A nanobody that is to hold this face of the BLUF domain-containing protein from Puniceibacterium has to solve a mixed chemical problem. The target offers greasy surface, with L86, V125 and a broad W128, but sets charged groups all around it: R5, R80, R85 and R129 are positive, D35 and D83 negative. Nearby, L32, I36, T37, W90 and A91 form a second, mostly nonpolar patch beside exposed backbone at A88 and G89. A binder must cover the grease without leaving charges unpaired.

The structures here and the verdicts on binding are all computed, and no experiment stands behind them.

Target sequence: MSHLRLIYASRPFGFDPGTLNGVLLDSRRCNLRDDITGALITRADLFLQLLEGPPDKVNAAYDRIRRDDRHIEIRELVRRDADTRLFAGWAMRDDPARSWLWSREELAAGALDTASESEVEAVFVRVWREALN

Starting nanobody: QVQLVESGGGSVQPGESLRLSCQASGRISSFQVMAWYRQAPGKQRELVARIFDASLTEYGDSAWGRFTISRDNTRNTVYLQMTSLNVEDTAVYYCNGLRVGRFNPDDIEDYWGRGTQVTVSS

The two are predicted to dock like this:
């Protein structure tokens, strides 16, 4: 049974612990309901999120995400069918951005405009690897 | 009862190719992640290649550019195509399968095969 894997980036609007906790609570509740698994990488200038699950449910979740006023400048990076789930254990794993991720300067210079789908997915493979170790 | 059974190992000369196979059997229908590891005498076991799905693979430093991992979910089988083999590739190659429970990250099933010997010598 194939799943939709979708990865998007956005810029948080008013990044603080209370806002992040609200995003995570909402995501986890909806994702448990809709059989969506995933991960959210966070930094003051970046949300980078992976969603995996039934295509209709993932698309509906993404529609809600695009309407959410807690972030702006939403851009889709990866959309493809996947045979497995990278983050099966989590309704939404949250991870602070690591030093190896694109810097603020690299993002400002357009790093996401030139990143391939493979490069974007590799970020999440690395997060996955570190979560299991 | 899940078993992983490797095959395709053997003795070859430098520069030659081998294809390893690993078939999963038992009650588990599929793994979320399958991998090949190897262990040479006196060394620690190291990752050779890992596959999540056809488009998402990861290679260890020693395998990059020479080895290709693939999987056939209908046959519950993972393959390792090895080319340009050299004597440093001599090792026991182990198949690994990992499953994490849906919405339960502590529900981890980690299975290992018994290994298949690959020997590269002239």
């Amino acid at each position: 049974m194939s799943h939709l894997r979708l990865i998007y980036a956005s810029r948080p609007f008013g990044f603080d612990p209370g806002t992040l906790n609200g995003v995570l609570l909402d995501s986890r509740r909806c994702n448990l309901r809709d059989d969506i698994t995933g991960a959210l990488i966070t930094r003051a200038d970046l949300f980078l999120q992976l969603l995996e699950g039934p295509p209709d449910k993932v698309n509906a979740a993404y529609d809600r995400i695009r309407r959410d006023d807690r972030h702006i400048e939403i851009r889709e990076l990866v959309r493809r069918d996947a045979d497995t789930r990278l983050f099966a254990g989590w309704a939404m794993r949250d991870d602070p951005a690591r030093s190896w991720l694109w810097s603020r300067e690299e993002l400002a210079a357009g790093a996401l405009d030139t990143a391939s789908e493979s490069e974007v997915e590799a970020v999440f493979v690395r997060v996955w690897r570190e979560a299991l170790n | 009862q899940v078993q992983l059974v490797e095959s395709g190992g053997g003795s070859v000369q430098p520069g030659e190719s081998l294809r390893l196979s690993c078939q999963a059997s038992g009650r588990i229908s599929s793994f979320q992640v399958m991998a090949w590891y190897r262990q040479a005498p006196g060394k620690q076991r190291e990752l050779v290649a890992r596959i999540f799905d056809a488009s998402l693979t990861e290679y260890g430093d020693s395998a990059w550019g020479r080895f290709t991992i693939s999987r056939d979910n209908t046959r519950n089988t993972v393959y390792l195509q090895m080319t340009s083999l050299n004597v440093e590739d001599t090792a026991v190659y182990y198949c690994n399968g990992l499953r994490v429970g849906r919405f339960n990250p502590d529900d981890i099933e980690d299975y290992w095969g018994r290994g298949t010997q690959v020997t590269v010598s002239s």

Binder residues are numbered sequentially along the chain, not by an antibody scheme. In the starting model, CDR2 brings F52 to the greasy patch, while D53 pairs with target R5 and R80, and E58 with target R129. CDR3 lays R102, F103, N104 and P105 along the second patch. This design is the first baseline.

Q: F103, in CDR3, packs its ring on target L32, D35, I36, T37, W90 and A91, and its backbone bonds to that of A88. What does the replacement F103N do?

A: Predicted binding is weaker, so the baseline stays. N103 keeps the backbone bond to A88 and its side chain gains a hydrogen bond to the backbone of A91, but of the packing only L32 remains. Probably one polar contact does not repay the loss of a large nonpolar ring.

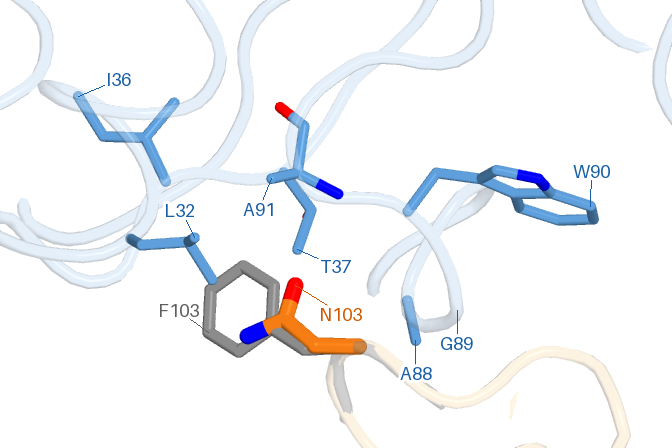
F103N with target residues L32, I36, T37, A88, G89, W90 and A91; the old side chain is gray, the new one orange and the target blue. Dashes in these pictures mark polar contacts in a single prediction; the discussion ignores those that don't recur across predictions.

Q: Next door, R102 forms a salt bridge with target D35 and packs on R85, although that puts two positive charges close together. What follows from R102P?

A: The predicted effect is strongly negative, and the baseline is kept. The model no longer settles on a trustworthy placement, so no new contacts can be read. Proline carries no charge to pair with D35, which is a likely part of the trouble.

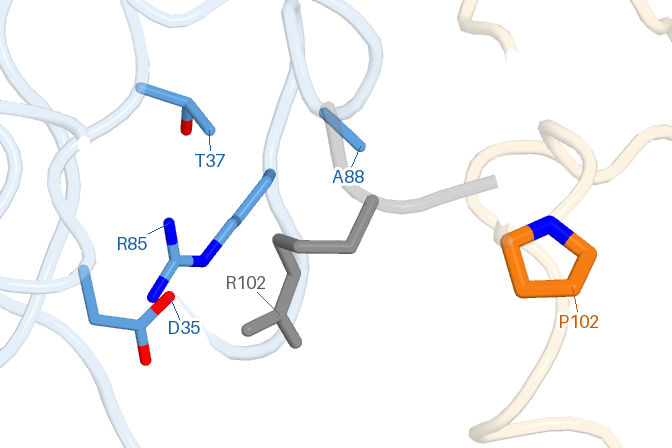
R102P laid onto the earlier design's pose, near target D35, T37, R85 and A88.

Q: L98, also in CDR3, packs on target W128, and the backbone of N104 bonds to that of G89. What if both change, as L98D/N104S?

A: This is a far poorer predicted binder, and the baseline stands. Again the modelled complex is too uncertain to give contacts. A charged aspartate is a poor match for the face of W128, but this trial cannot say which replacement does the harm.

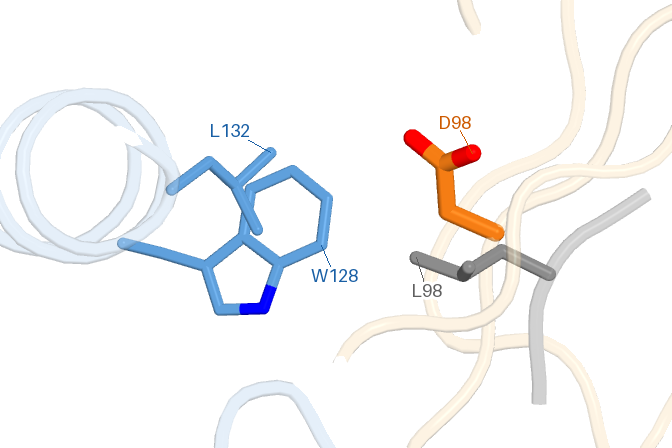
L98D beside target W128 and L132.

Q: Then what does N104S do alone, with L98 left in place?

A: Predicted affinity falls sharply even so, and the baseline holds. N104S is therefore enough to upset the model, while the effect of L98D remains unknown. The contacts do not explain why: the recorded bond to G89 runs through the backbone, which serine also has.

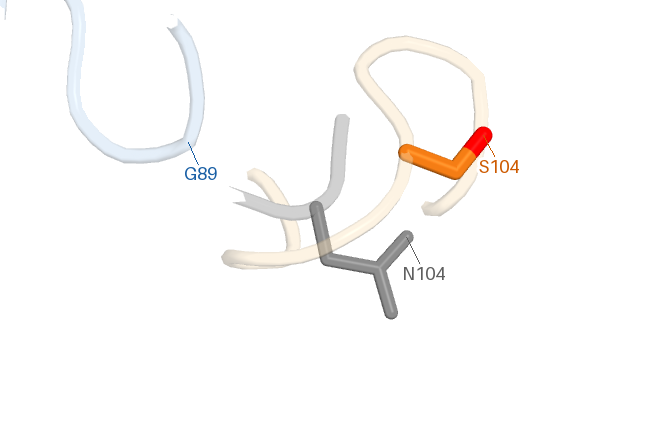
N104S beside target G89.

Q: P105 packs on target G89 and W90, two positions along from R102 with its D35 salt bridge. How does R102N/P105K fare?

A: It is expected to be a much weaker binder, and the baseline does not move. No dependable pose emerges. Asparagine is polar but uncharged, so the pairing with D35 is probably lost; what lysine contributes at 105 cannot be separated out.

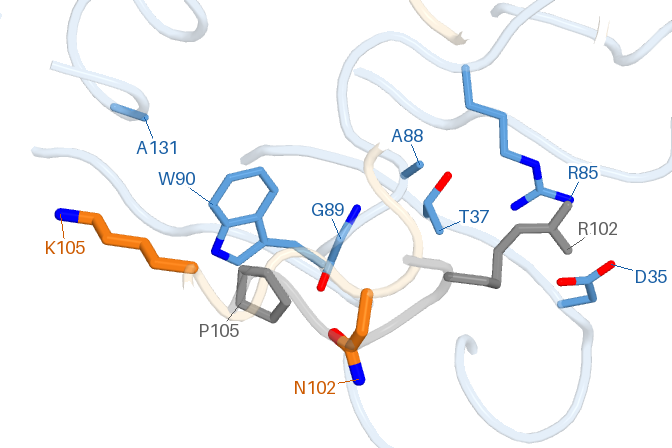
R102N and P105K laid onto the earlier design's pose, near target D35, T37, R85, A88, G89, W90 and A131.

Q: Could an aromatic side chain replace the arginine, packing on target R85 while giving up the charge? The trial is R102Y.

A: Predicted binding is much weaker, and the baseline remains. The model finds no reliable seat for this variant. As a single replacement it suggests that tyrosine's size and ring do not make up for the missing positive charge opposite D35.

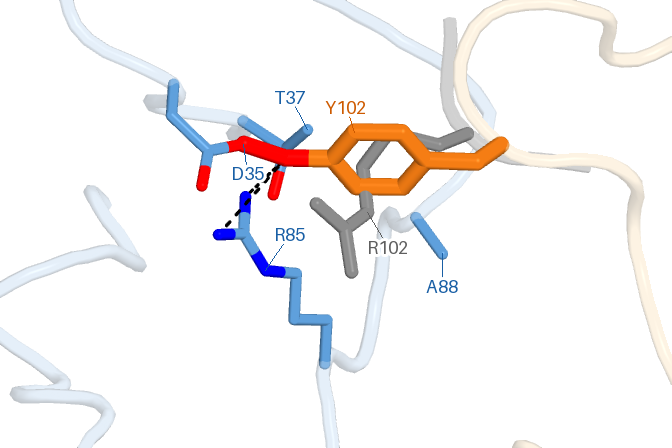
R102Y near target D35, T37, R85 and A88.

Q: F52, in CDR2, packs on target L86, V125 and W128, and its backbone bonds to T84. F103 fills the second patch. What happens with F52L/F103W, which trims one side chain and enlarges the other?

A: The predicted effect is negative, and large; the baseline stays. With no confident placement, the contacts are silent. Leucine has no ring to lay against W128, and tryptophan may be too bulky for the space F103 fills, but the pair leaves the blame undivided.

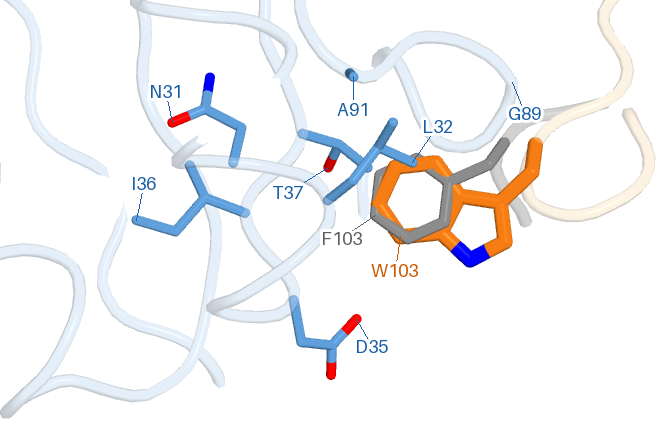
F103W near target N31, L32, D35, I36, T37, G89 and A91.

Q: D53, in CDR2, makes salt bridges with target R5 and R80, as R102 does with D35. What does D53Q/R102W do to these pairings?

A: Predicted affinity drops a long way, and the baseline is unchanged. The modelled pose is not dependable. Both new side chains are uncharged, so salt bridges at either end of the interface are probably forfeited, in shares that this trial cannot assign.

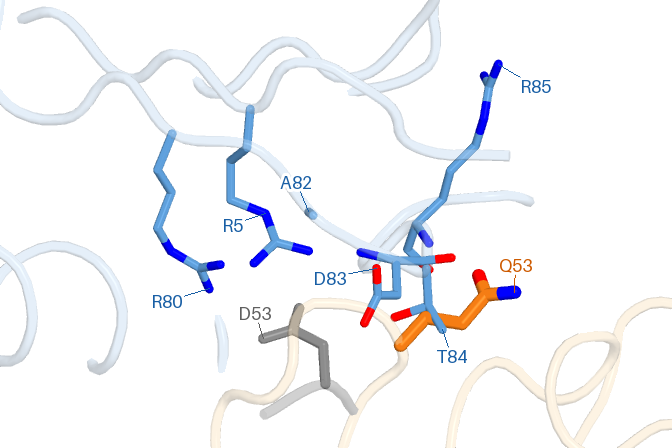
D53Q laid onto the earlier design's pose, near target R5, R80, A82, D83, T84 and R85.

Q: What if position 102 keeps a charge but reverses its sign, while P105 becomes small and polar? This is R102E/P105S.

A: It is a far poorer predicted binder, and the baseline is retained. The model again fails to commit to a pose. A negative E102 would face the negative D35, which likely repels it; the part played by P105S stays open.

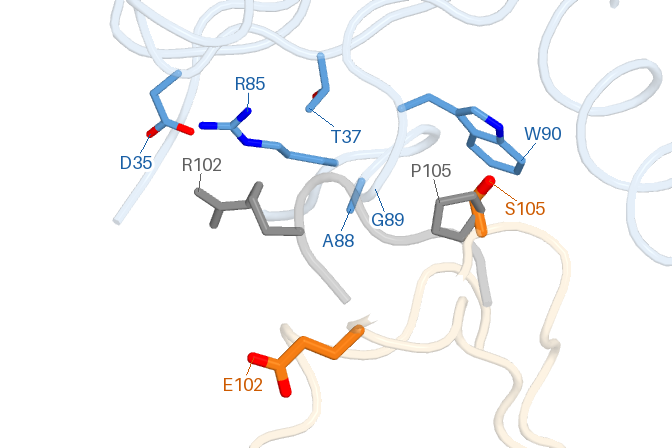
R102E and P105S near target D35, T37, R85, A88, G89 and W90.

Q: F52I/R102G returns to both loops, giving F52 a branched nonpolar side chain and R102 none at all. How does it do?

A: Predicted binding is far weaker, and the baseline carries on. No pose is firm enough to interpret. Glycine cannot form the salt bridge with D35, and that alone might suffice, so the trial says little about isoleucine.

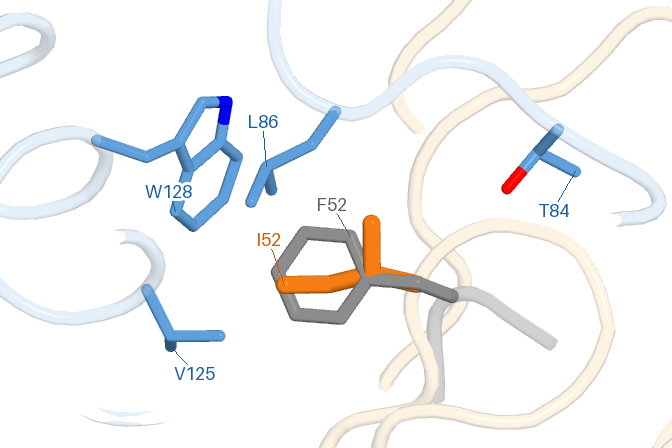
F52I laid onto the earlier design's pose, near target T84, L86, V125 and W128.

Q: What does a smaller nonpolar residue do at position 52 when nothing else changes? The trial is F52V.

A: It is expected to be a much weaker binder, so the baseline stays. The model loses its confident placement here too. Valine is nonpolar but smaller and lacks a ring, so it probably covers too little of L86, V125 and W128.

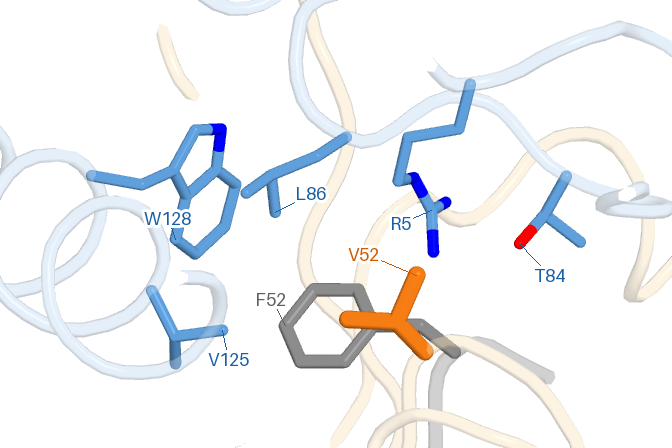
F52V near target R5, T84, L86, V125 and W128.

Q: V33, in CDR1, also packs on target W128. What does the smaller A33 do there, in V33A?

A: Predicted binding is stronger, and V33A becomes the new baseline. A33 still packs on W128, and the binder's R50 no longer sits close to the like-charged R129. The smaller side chain may let the surroundings settle with less strain.

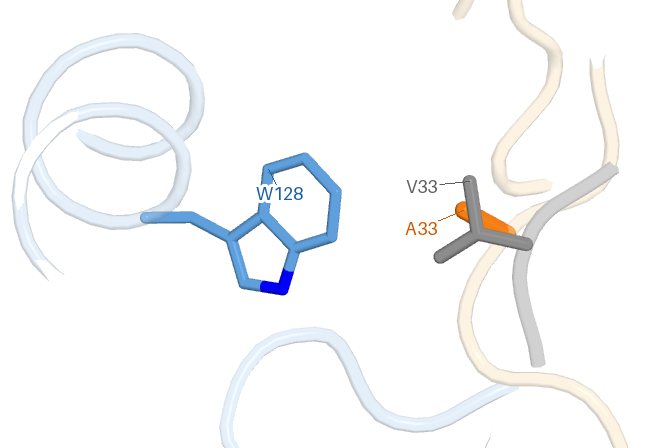
V33A beside target W128.

Q: On this baseline, E58 in CDR2 holds target R129 by a salt bridge, and F103 still fills its patch. What does E58D/F103R bring?

A: The predicted effect is strongly negative, and the V33A design remains the baseline. D58 keeps the salt bridge and also packs on V125, but R103 finds no steady partner on the target. A33 loses W128, and R102 moves away from R85. A charged side chain probably suits the nonpolar patch badly, though the two replacements are not tested apart.

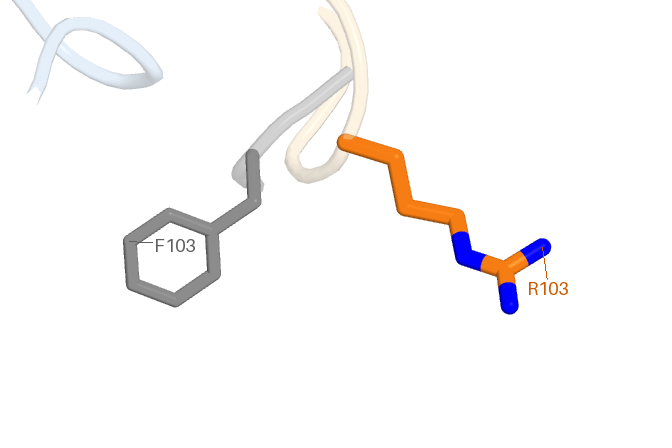
F103R with the old binder laid onto the new pose; no target residue is close enough to be drawn.

Q: What if the ring at 103 stays and gains a hydroxyl, while A33 gains one too? This is A33S/F103Y.

A: This is a better predicted binder, and it becomes the baseline. Y103 still packs on L32, I36, T37, W90 and A91 and keeps the backbone bond to A88, while its side chain adds hydrogen bonds to the backbone of N31 and I36. S33 has only a marginal contact with W128, which the binder's Q32 now covers. Tyrosine's mix of ring and polar group seems to fit, but the credit is shared.

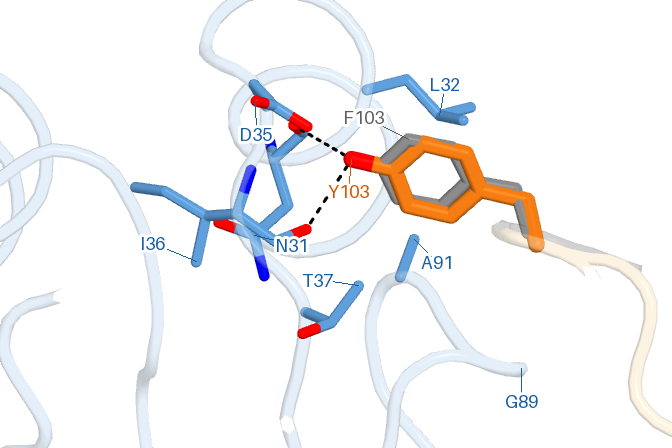
F103Y near target N31, L32, D35, I36, T37, G89 and A91.

Q: S55, in CDR2, hardly meets target R80, whereas Y103 is now richly engaged. How does S55F/Y103Q turn out?

A: Predicted affinity falls steeply, and the baseline is kept. F55 packs on R80, but D53 loses its salt bridge there; Q103 has no steady contact, and N104 loses its backbone bond to G89. Q32's new hydrogen bonds, to W128 and the backbone of R85, do not compensate. Glutamine has no ring for the patch, a likely though not isolated cause.

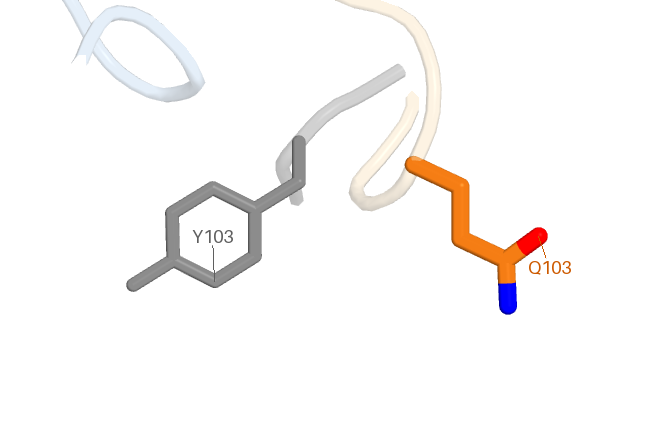
Y103Q with the old binder laid onto the new pose; no target residue is close enough to be drawn.

Q: E58 now packs on target V125 as well as pairing with R129, and P105 packs on G89 and W90. What does E58D/P105A change?

A: Predicted binding is stronger, and this design becomes the baseline. D58 keeps the salt bridge and packs on both V125 and R129. A105 still packs on G89 and W90 and adds a backbone bond to G89. The smaller, less rigid alanine may allow that closer fit, but the two replacements cannot be ranked.

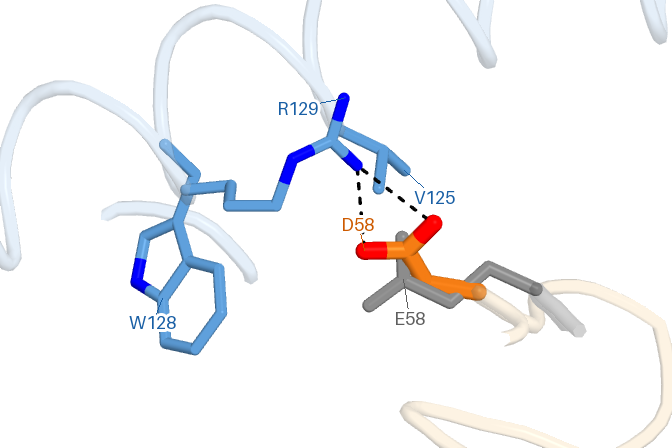
E58D near target V125, W128 and R129.

That last baseline is the best design overall, and it is predicted to bind far better than the starting nanobody. It carries V33S, E58D, F103Y and P105A.

Final nanobody: QVQLVESGGGSVQPGESLRLSCQASGRISSFQSMAWYRQAPGKQRELVARIFDASLTDYGDSAWGRFTISRDNTRNTVYLQMTSLNVEDTAVYYCNGLRVGRYNADDIEDYWGRGTQVTVSS

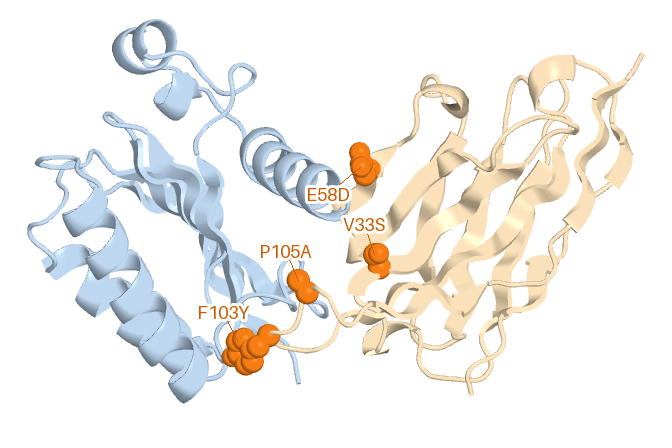
The whole final complex, with the target pale blue, the binder pale orange and the side chains that differ from the start shown as orange spheres.

What, then, does this target want from a binder? The predictions favor an aromatic residue at 103: phenylalanine serves and tyrosine appears in the better designs, whereas asparagine alone weakens the result, and arginine, glutamine and tryptophan occur only in failing pairs. They favor arginine at 102, opposite D35, since none of its six substitutes is tolerated, two of them tested alone. Phenylalanine is the safe choice at 52, against L86, V125 and W128; valine fails alone, leucine and isoleucine only in company. N104 is best left alone, even if the reason is unclear.

Around W128, a small residue at 33 is favored: alanine helps by itself, and serine works alongside Y103. An acid at 58 answers R129, with aspartate at least compatible with the best result. Alanine at 105 looks acceptable beside G89 and W90, while lysine and serine there are clouded by changes at 102. Keeping D53 near R5 and R80, and L98 on W128, is sensible, but neither has been tested alone. Above all, avoid stripping the charge that faces D35 or the rings that cover the two nonpolar patches.